Mutational analysis of a nanobody designed against a stress responsive A/B barrel protein

The target is the stress responsive A/B barrel domain protein of [Eubacterium] brachy: MLEHIVMWQMNDDLENVEIVKNLIKERVEALDGVVPDVRKIEVMKDMAETSTHDIAIFVHVEDEKALERYLRHEAHVEVSEKFIKPYTKNRVCIDFKIKPSGNRFYNQ

The starting nanobody, numbered sequentially along its chain, is: EVQLVESGGGLVQAGGSLRLSCVASGITLGNGANAWYRQPPGNERDWVATIHGSVTLYADSVKGRFTVSRDNAKNTLYLQMNSLEPEDTATYYCWDKKHDIWGQGTLVTVSS

The two are predicted to dock like this:
């Protein structure tokens, strides 16, 4: 399992940042219904005052090949080019492996 | 018992229209993610359109010609296909993301 997390700051000169964040959330989360390899997509946009970044995307996929198919998919490319890149800066990304079983966080 | 059943496929002339239906049974479509895919003869299954909540998404090849919709009262997903081209010839499948299930497909043949 792989978790793909990307974070941005919003551009300084946006007239209505909250409308842009809401559009990003709606369009990105809809990609969950486009690529079968994607387990879950979630956008976090309501940040605490201590946050250094303004919006984050969490993508849960099977493996690196599934992540590549997601990133290259025409629907993802369009959302990125149209709704994210024009309004954001200072992109950071982490991709990390998740251990799917044997970890008993809930003491089950 | 849990299934998606597509219907409405057939033979149509180029420039024509068809409306595909996908009836869900054993599950409720709701406001989740549902999609249409198509598999042209001898090719891989390609994404066509998605509805997720109120958001609709379309492949570039069908934008402006196809419309996806959902009627929750009838538990049915629709694909309205207009201005059909021979390149639209394929078996069309519906997909439910939440349960990861596919229909059996319905064949659409567009003749020139």
């Amino acid at each position: 399992m792989l978790e793909h997390i990307v974070m941005w700051q919003m551009n300084d000169d946006l007239e209505n940042v909250e409308i842009v964040k809401n559009l990003i959330k709606e369009r990105v989360e809809a990609l969950d219904g486009v690529v079968p390899d994607v387990r879950k997509i979630e956008v976090m946009k309501d940040m605490a005052e201590t946050s250094t970044h303004d919006i984050a995307i969490f993508v849960h996929v099977e493996d690196e090949k599934a992540l590549e198919r997601y990133l290259r998919h025409e629907a993802h490319v369009e959302v990125s080019e149209k709704f994210i890149k024009p309004y954001t800066k200072n992109r950071v990304c982490i991709d990390f492996k998740i251990k799917p079983s044997g970890n008993r966080f809930y003491n089950q | 018992e849990v299934q998606l059943v597509e219907s409405g496929g057939g033979l149509v002339q180029a420039g024509g229209s068809l409306r595909l239906s996908c009836v869900a049974s054993g599950i409720t479509l709701g406001n989740g993610a549902n999609a249409w895919y198509r598999q042209p003869p001898g090719n891989e299954r390609d994404w066509v359109a998605t509805i997720h909540g109120s958001v609709t998404l379309y492949a570039d090849s069908v934008k402006g010609r196809f419309t996806v919709s959902r009627d929750n009262a009838k538990n049915t997903l629709y694909l309205q296909m207009n201005s059909l081209e021979p390149e639209d010839t394929a078996t069309y499948y519906c997909w439910d993301k939440k349960h990861d299930i596919w229909g059996q497909g319905t064949l659409v043949t567009v003749s020139s």

All structures and binding effects described here are computed rather than measured.

The first round tests V55Y in CDR2, which ranks far below the starting design, the initial reference, in predicted binding. Val55 rests against the target's helical Arg27 and Ala30. The variant cannot be placed reliably on the target, perhaps because tyrosine overfills this space.

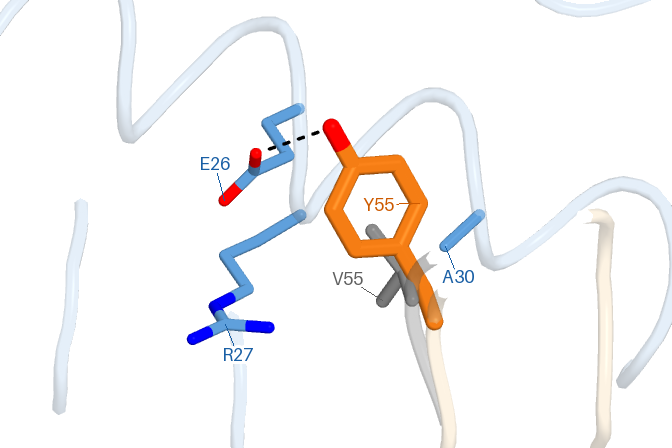
V55Y near target Glu26, Arg27 and Ala30, with the old side chain gray, the new one orange and target residues blue. Dashes in these pictures mark polar contacts in a single prediction; the description keeps to bonds found in a majority of the models.

The binder bearing A35T, L57R and K97G is predicted to engage the target far less tightly than the reference, and its placement is uncertain. Glycine cannot reproduce the salt bridge from Lys97 in CDR3 to target Asp32, while arginine brings charge to the nonpolar contact between Leu57 and target Ala30. Either could contribute.

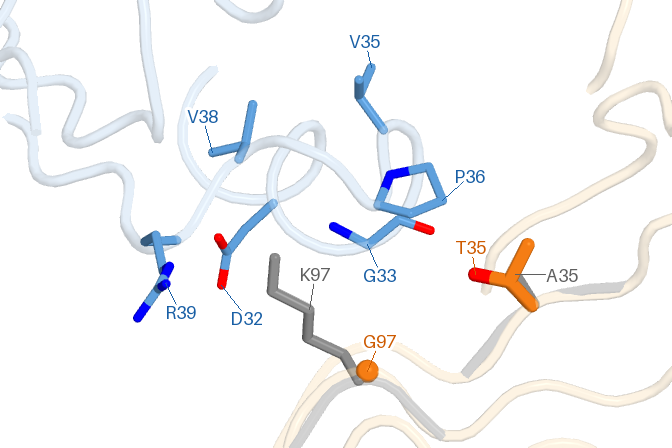
K97G and A35T, laid onto the reference pose, near target Asp32, Gly33, Pro36 and Val38.

For A35Q, T50N and A59F, the prediction is a large loss of binding. Thr50 in CDR2 hydrogen-bonds to the backbone of target Gly33, and the two alanines graze target Gly33 and Glu74, respectively. No dependable complex emerges; crowding by the larger replacements is one possibility.

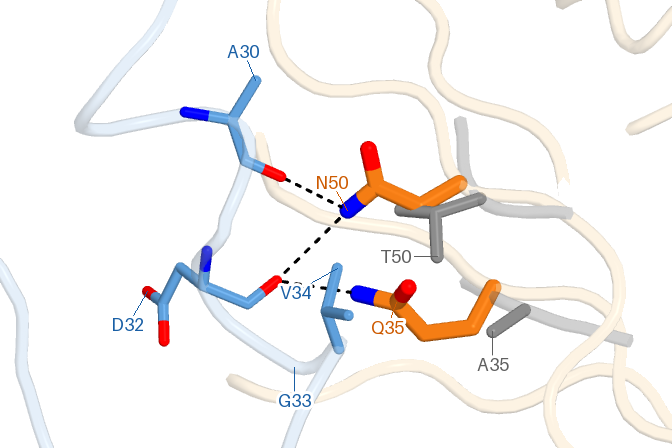
T50N and A35Q near target Ala30, Asp32, Gly33 and Val34.

With A33L and T56S, the modelled binder greatly underperforms the reference. Ala33 in CDR1 only brushes target Gly33, as Thr56 does target Arg27. Leucine may not fit beside the target loop, but with no trustworthy pose the cause remains open.

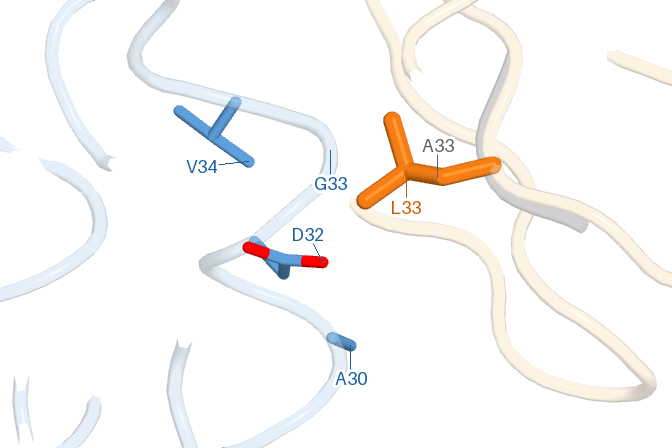
A33L, laid onto the reference pose, near target Ala30, Asp32, Gly33 and Val34.

Under A35S and S54H, predicted binding improves, and this variant becomes the reference. Ser35 in CDR1 hydrogen-bonds to the backbone of target Gly33, which alanine hardly reached, so a small hydroxyl appears to suit this exposed loop. Position 54 makes no lasting contact before or after, although the two mutations are not tested separately.

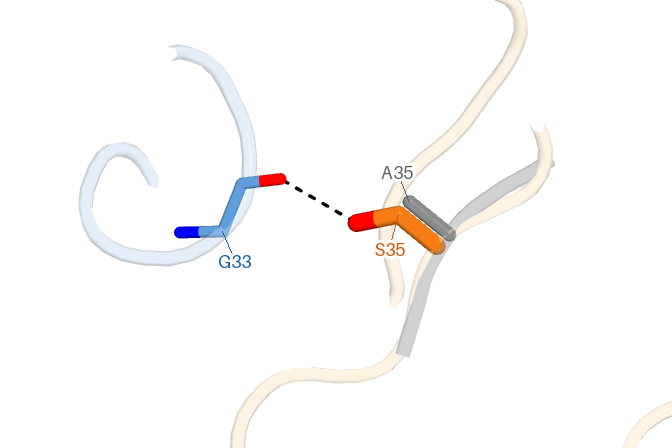
A35S beside target Gly33.

Introduced into the reference, S35N, T50V and L57N produce a large predicted loss in binding, with no settled pose. Both hydroxyls that bond to target Gly33 are removed, and a polar amide replaces the leucine lying against target Ala30 and Leu31.

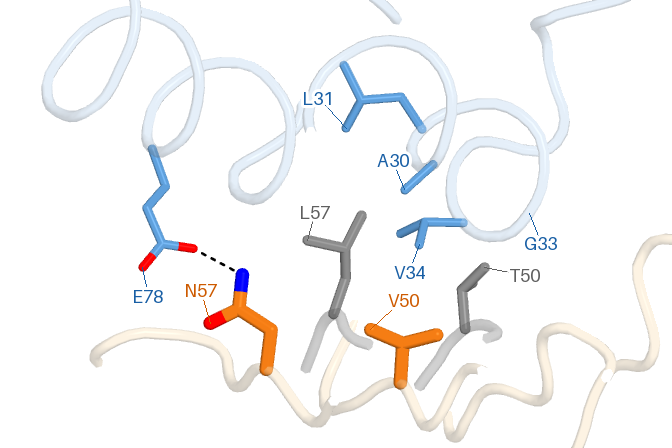
T50V and L57N near target Ala30, Leu31, Gly33 and Val34.

Benchmarked against the reference, the variant with T50L and K97Y ranks far lower for predicted binding. Leucine lacks the hydroxyl that Thr50 offers target Gly33, and tyrosine lacks the charge that Lys97 offers target Asp32. These losses may explain why no reliable complex forms in the model.

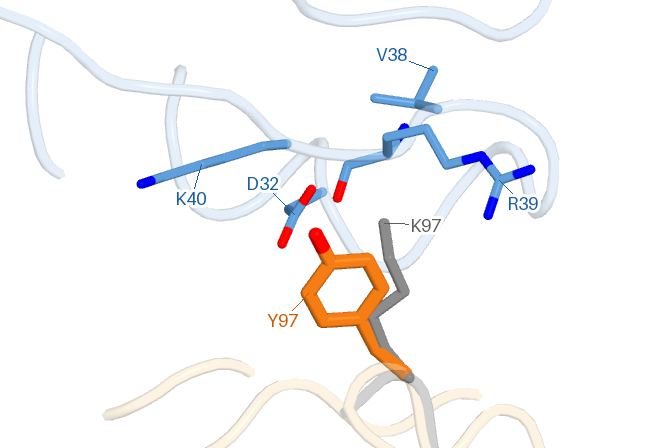
K97Y, laid onto the reference pose, near target Asp32, Val38 and Arg39.

The binder carrying H52Y and V55E is expected to bind much less tightly than the reference. In CDR2, Tyr52 still touches target Glu29 and Ala30 but loses the histidine's hydrogen bonds to their backbone. Glu55 gains a salt bridge to target Arg27, yet leaves Ala30 and approaches the like charge of Glu26, which may cancel any benefit.

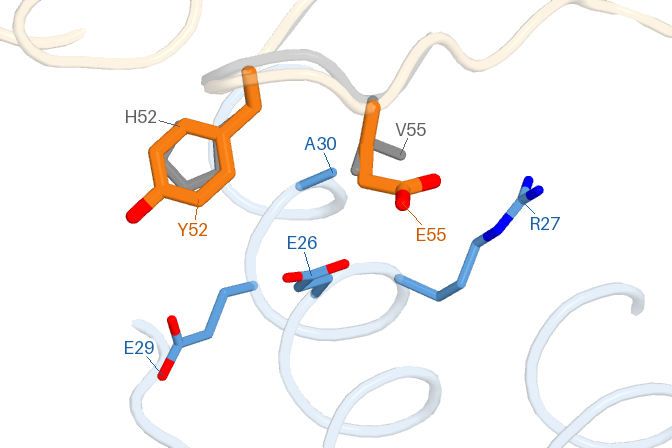
V55E and H52Y near target Glu26, Arg27, Glu29 and Ala30.

The computed result for V55N with L57Y is a large loss. Val55 and Leu57 together cover target Glu26, Arg27, Ala30 and Leu31. Both replacements add polar groups that may be costly to bury against this helix, though the variant's position is too uncertain to tell.

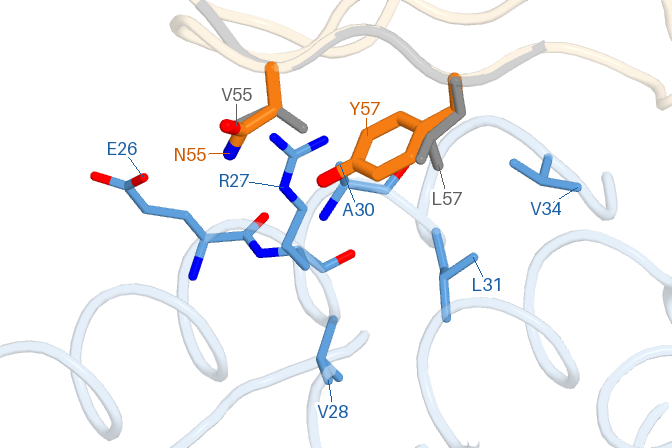
L57Y and V55N, laid onto the reference pose, near target Glu26, Arg27, Ala30 and Leu31.

With T56D, L57Y and Y58N, the binder is predicted to fall far short of the reference. Tyr57 extends beyond the leucine's contacts to target Ala75 and Val79 and hydrogen-bonds to the backbone of Arg27. Its mutated neighbours lose only faint contacts, with target Arg27 and Glu74, so the contacts do not readily explain the decline.

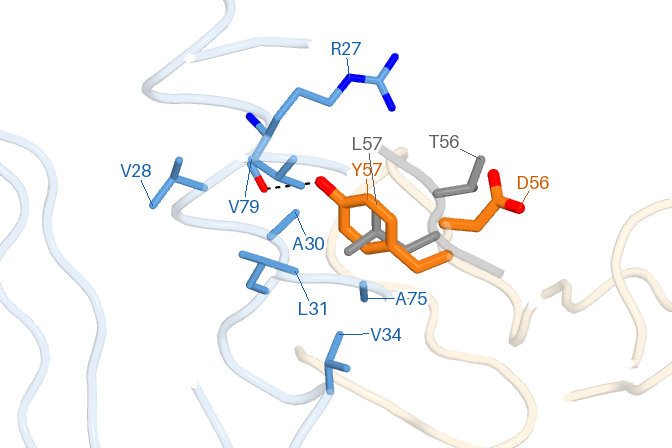
L57Y and T56D near target Arg27, Ala30, Leu31, Ala75 and Val79.

Following A33G, L57F and A59K, modelled binding improves, and all three are carried into a new reference. Phe57 keeps target Ala30 and Leu31 and adds Val34, Ala75 and Val79, bridging a hydrophobic patch between helices without a hydroxyl to bury. Lys59 turns a marginal contact with target Glu74 into a salt bridge, while the binder's Gly33 remains peripheral. The credit cannot be divided among them.

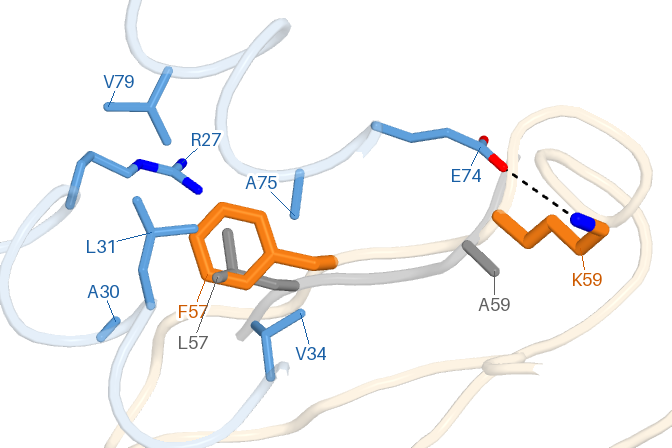
L57F and A59K near target Ala30, Leu31, Val34, Glu74, Ala75 and Val79.

Introduced alone, N34L produces a predicted gain in binding and is retained in the reference. Neither residue at this CDR1 position contacts the target steadily, so the effect is presumably indirect. Elsewhere, His52, Lys97 and Trp102 gain contacts with target Asp32, Arg39 and Pro36, respectively, while Thr50 loses its hydrogen bond to target Gly33 and Phe57 leaves target Val34.

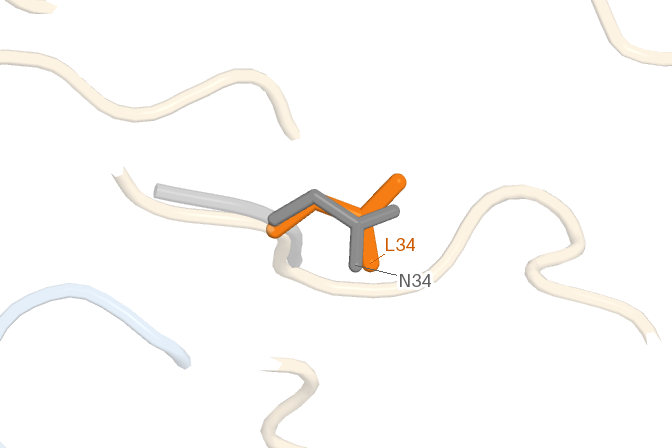
N34L, with no target residue close enough to be drawn.

Compared with the reference, the variant combining G33A, H54S and K59A ranks lower for predicted binding. All three restore starting residues. Ala33 sits closer against target Gly33, but Ser54 loses a hydrogen bond that His54 now makes to target Glu26, and Ala59 loses the salt bridge to target Glu74. These polar contacts plausibly matter more than the added methyl group.

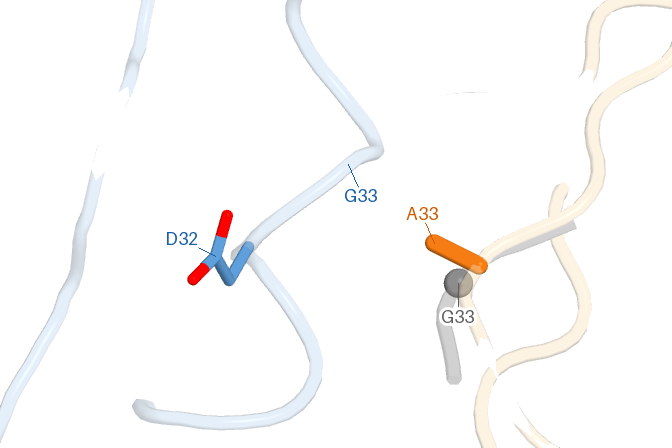
G33A near target Asp32 and Gly33.

The binder bearing F57L, Y58E and K97V is predicted to hold the target far more weakly than the reference. Leu57 no longer reaches target Ala75 and Val79, and Glu58 loses the tyrosine's light contact with target Glu74. Val97 still touches target Asp32 and Gly33, but without the salt bridge or the hydrogen bond to the Arg39 backbone, suggesting that contact alone cannot replace the lysine's amine.

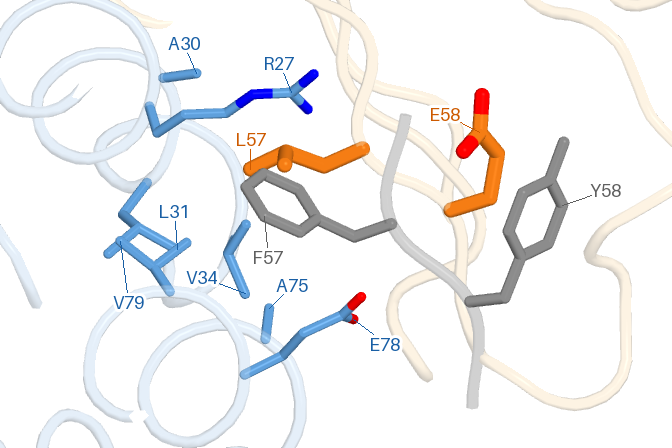
F57L and Y58E near target Ala30, Leu31, Ala75, Glu78 and Val79.

The prediction for F57W is a large loss of binding, with no credible placement on the target. Since this is the only mutation, the indole is probably too large or wrongly shaped for the space that Phe57 fills among target Ala30, Leu31, Ala75 and Val79.

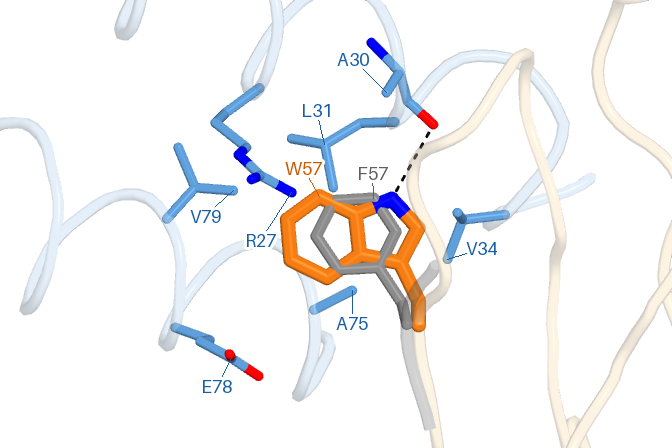
F57W near target Ala30, Leu31, Ala75 and Val79.

Given Y58V, K59L and W95F, the binder greatly underperforms the reference in the model. Position 58 stays marginal, but Leu59 forfeits the salt bridge to target Glu74. In CDR3, Trp95 spans target Gly33, Val35 and Pro36, whereas the smaller Phe95 reaches only Pro36. Both losses may contribute.

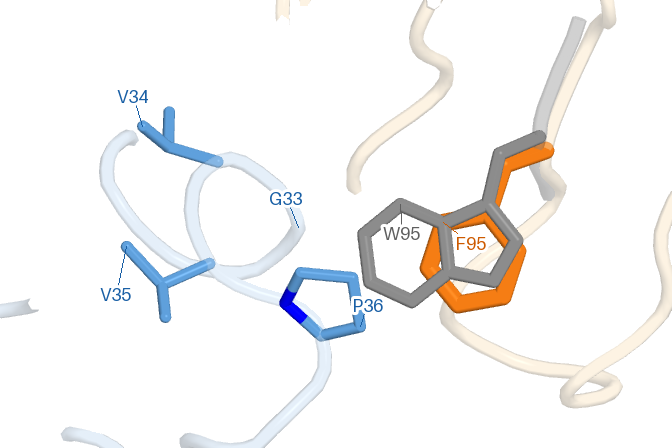
W95F near target Gly33, Val34, Val35 and Pro36.

With V55H, predicted binding deteriorates sharply relative to the reference. His55 gains a hydrogen bond to target Arg27 but leaves Glu26, and the neighbouring His54 loses its own bond to Glu26. A compact nonpolar side chain seems to suit this helix face better than a larger or more polar one.

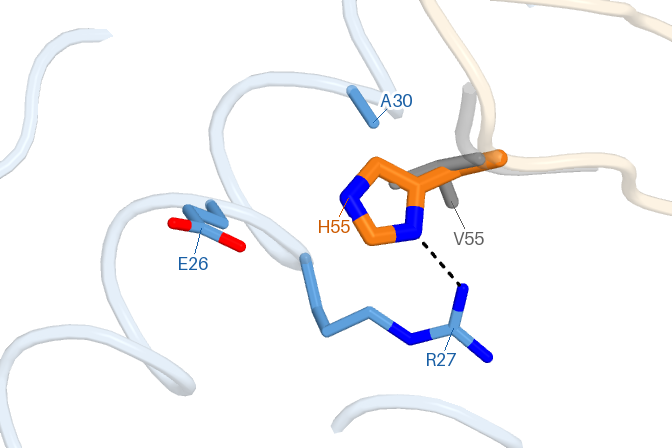
V55H near target Glu26, Arg27 and Ala30.

Placed in the reference, S35Y produces a large predicted loss in binding and no well-defined complex. Ser35 lies within hydrogen-bonding distance of the target Gly33 backbone, where a tyrosine ring probably has no room. This agrees with the earlier variants containing threonine, glutamine or asparagine here.

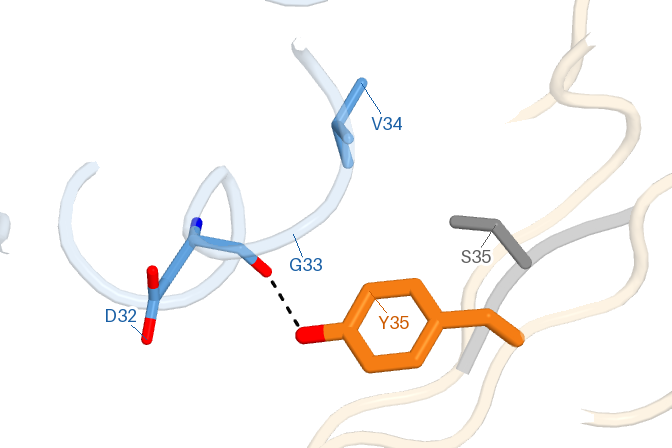
S35Y near target Asp32, Gly33 and Val34.

The best design is therefore the reference established by N34L, which also carries A33G, A35S, S54H, L57F and A59K. Its interface is modelled with confidence, and its predicted binding far exceeds that of the starting nanobody: EVQLVESGGGLVQAGGSLRLSCVASGITLGNGGLSWYRQPPGNERDWVATIHGHVTFYKDSVKGRFTVSRDNAKNTLYLQMNSLEPEDTATYYCWDKKHDIWGQGTLVTVSS

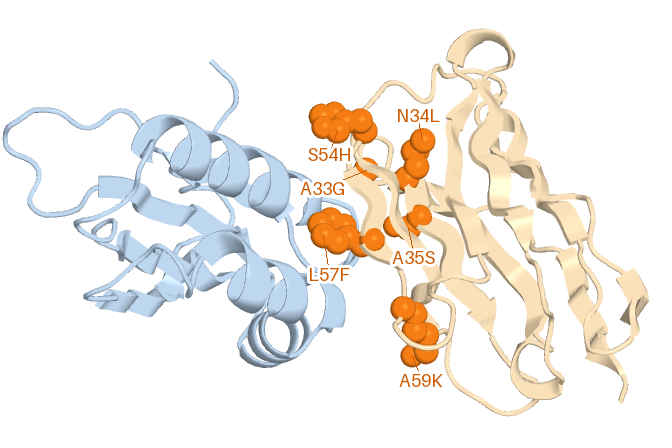
The final complex, with the target pale blue, the binder pale orange and side chains that differ from the start as orange spheres.

Along the target loop from Asp32 to Pro36, the predictions favor small residues at binder positions 33 and 35, with Ser35 bonding to the backbone, supported by Thr50 and His52. They favor the broad ring of Trp95 over this loop, Lys97 beside target Asp32, and Leu34 despite its lack of direct contact. Framework Tyr37, Trp47, Asp60, Lys63 and Trp102 also contact the target but were never varied.

On the target helices, the predictions favor compact Val55 against Arg27 and Ala30, and Phe57 in the hydrophobic patch of Ala30, Leu31, Ala75 and Val79. The flanking acids suit polar partners, with His54 at target Glu26 and Lys59 at target Glu74. They disfavor anything larger than serine at 35, polar or bulky residues at 55, tryptophan or polar groups at 57, and removal of the lysines at 59 and 97. Only the preferences at 34, 35, 55 and 57 have support from single mutations; the rest are inferred from combined changes.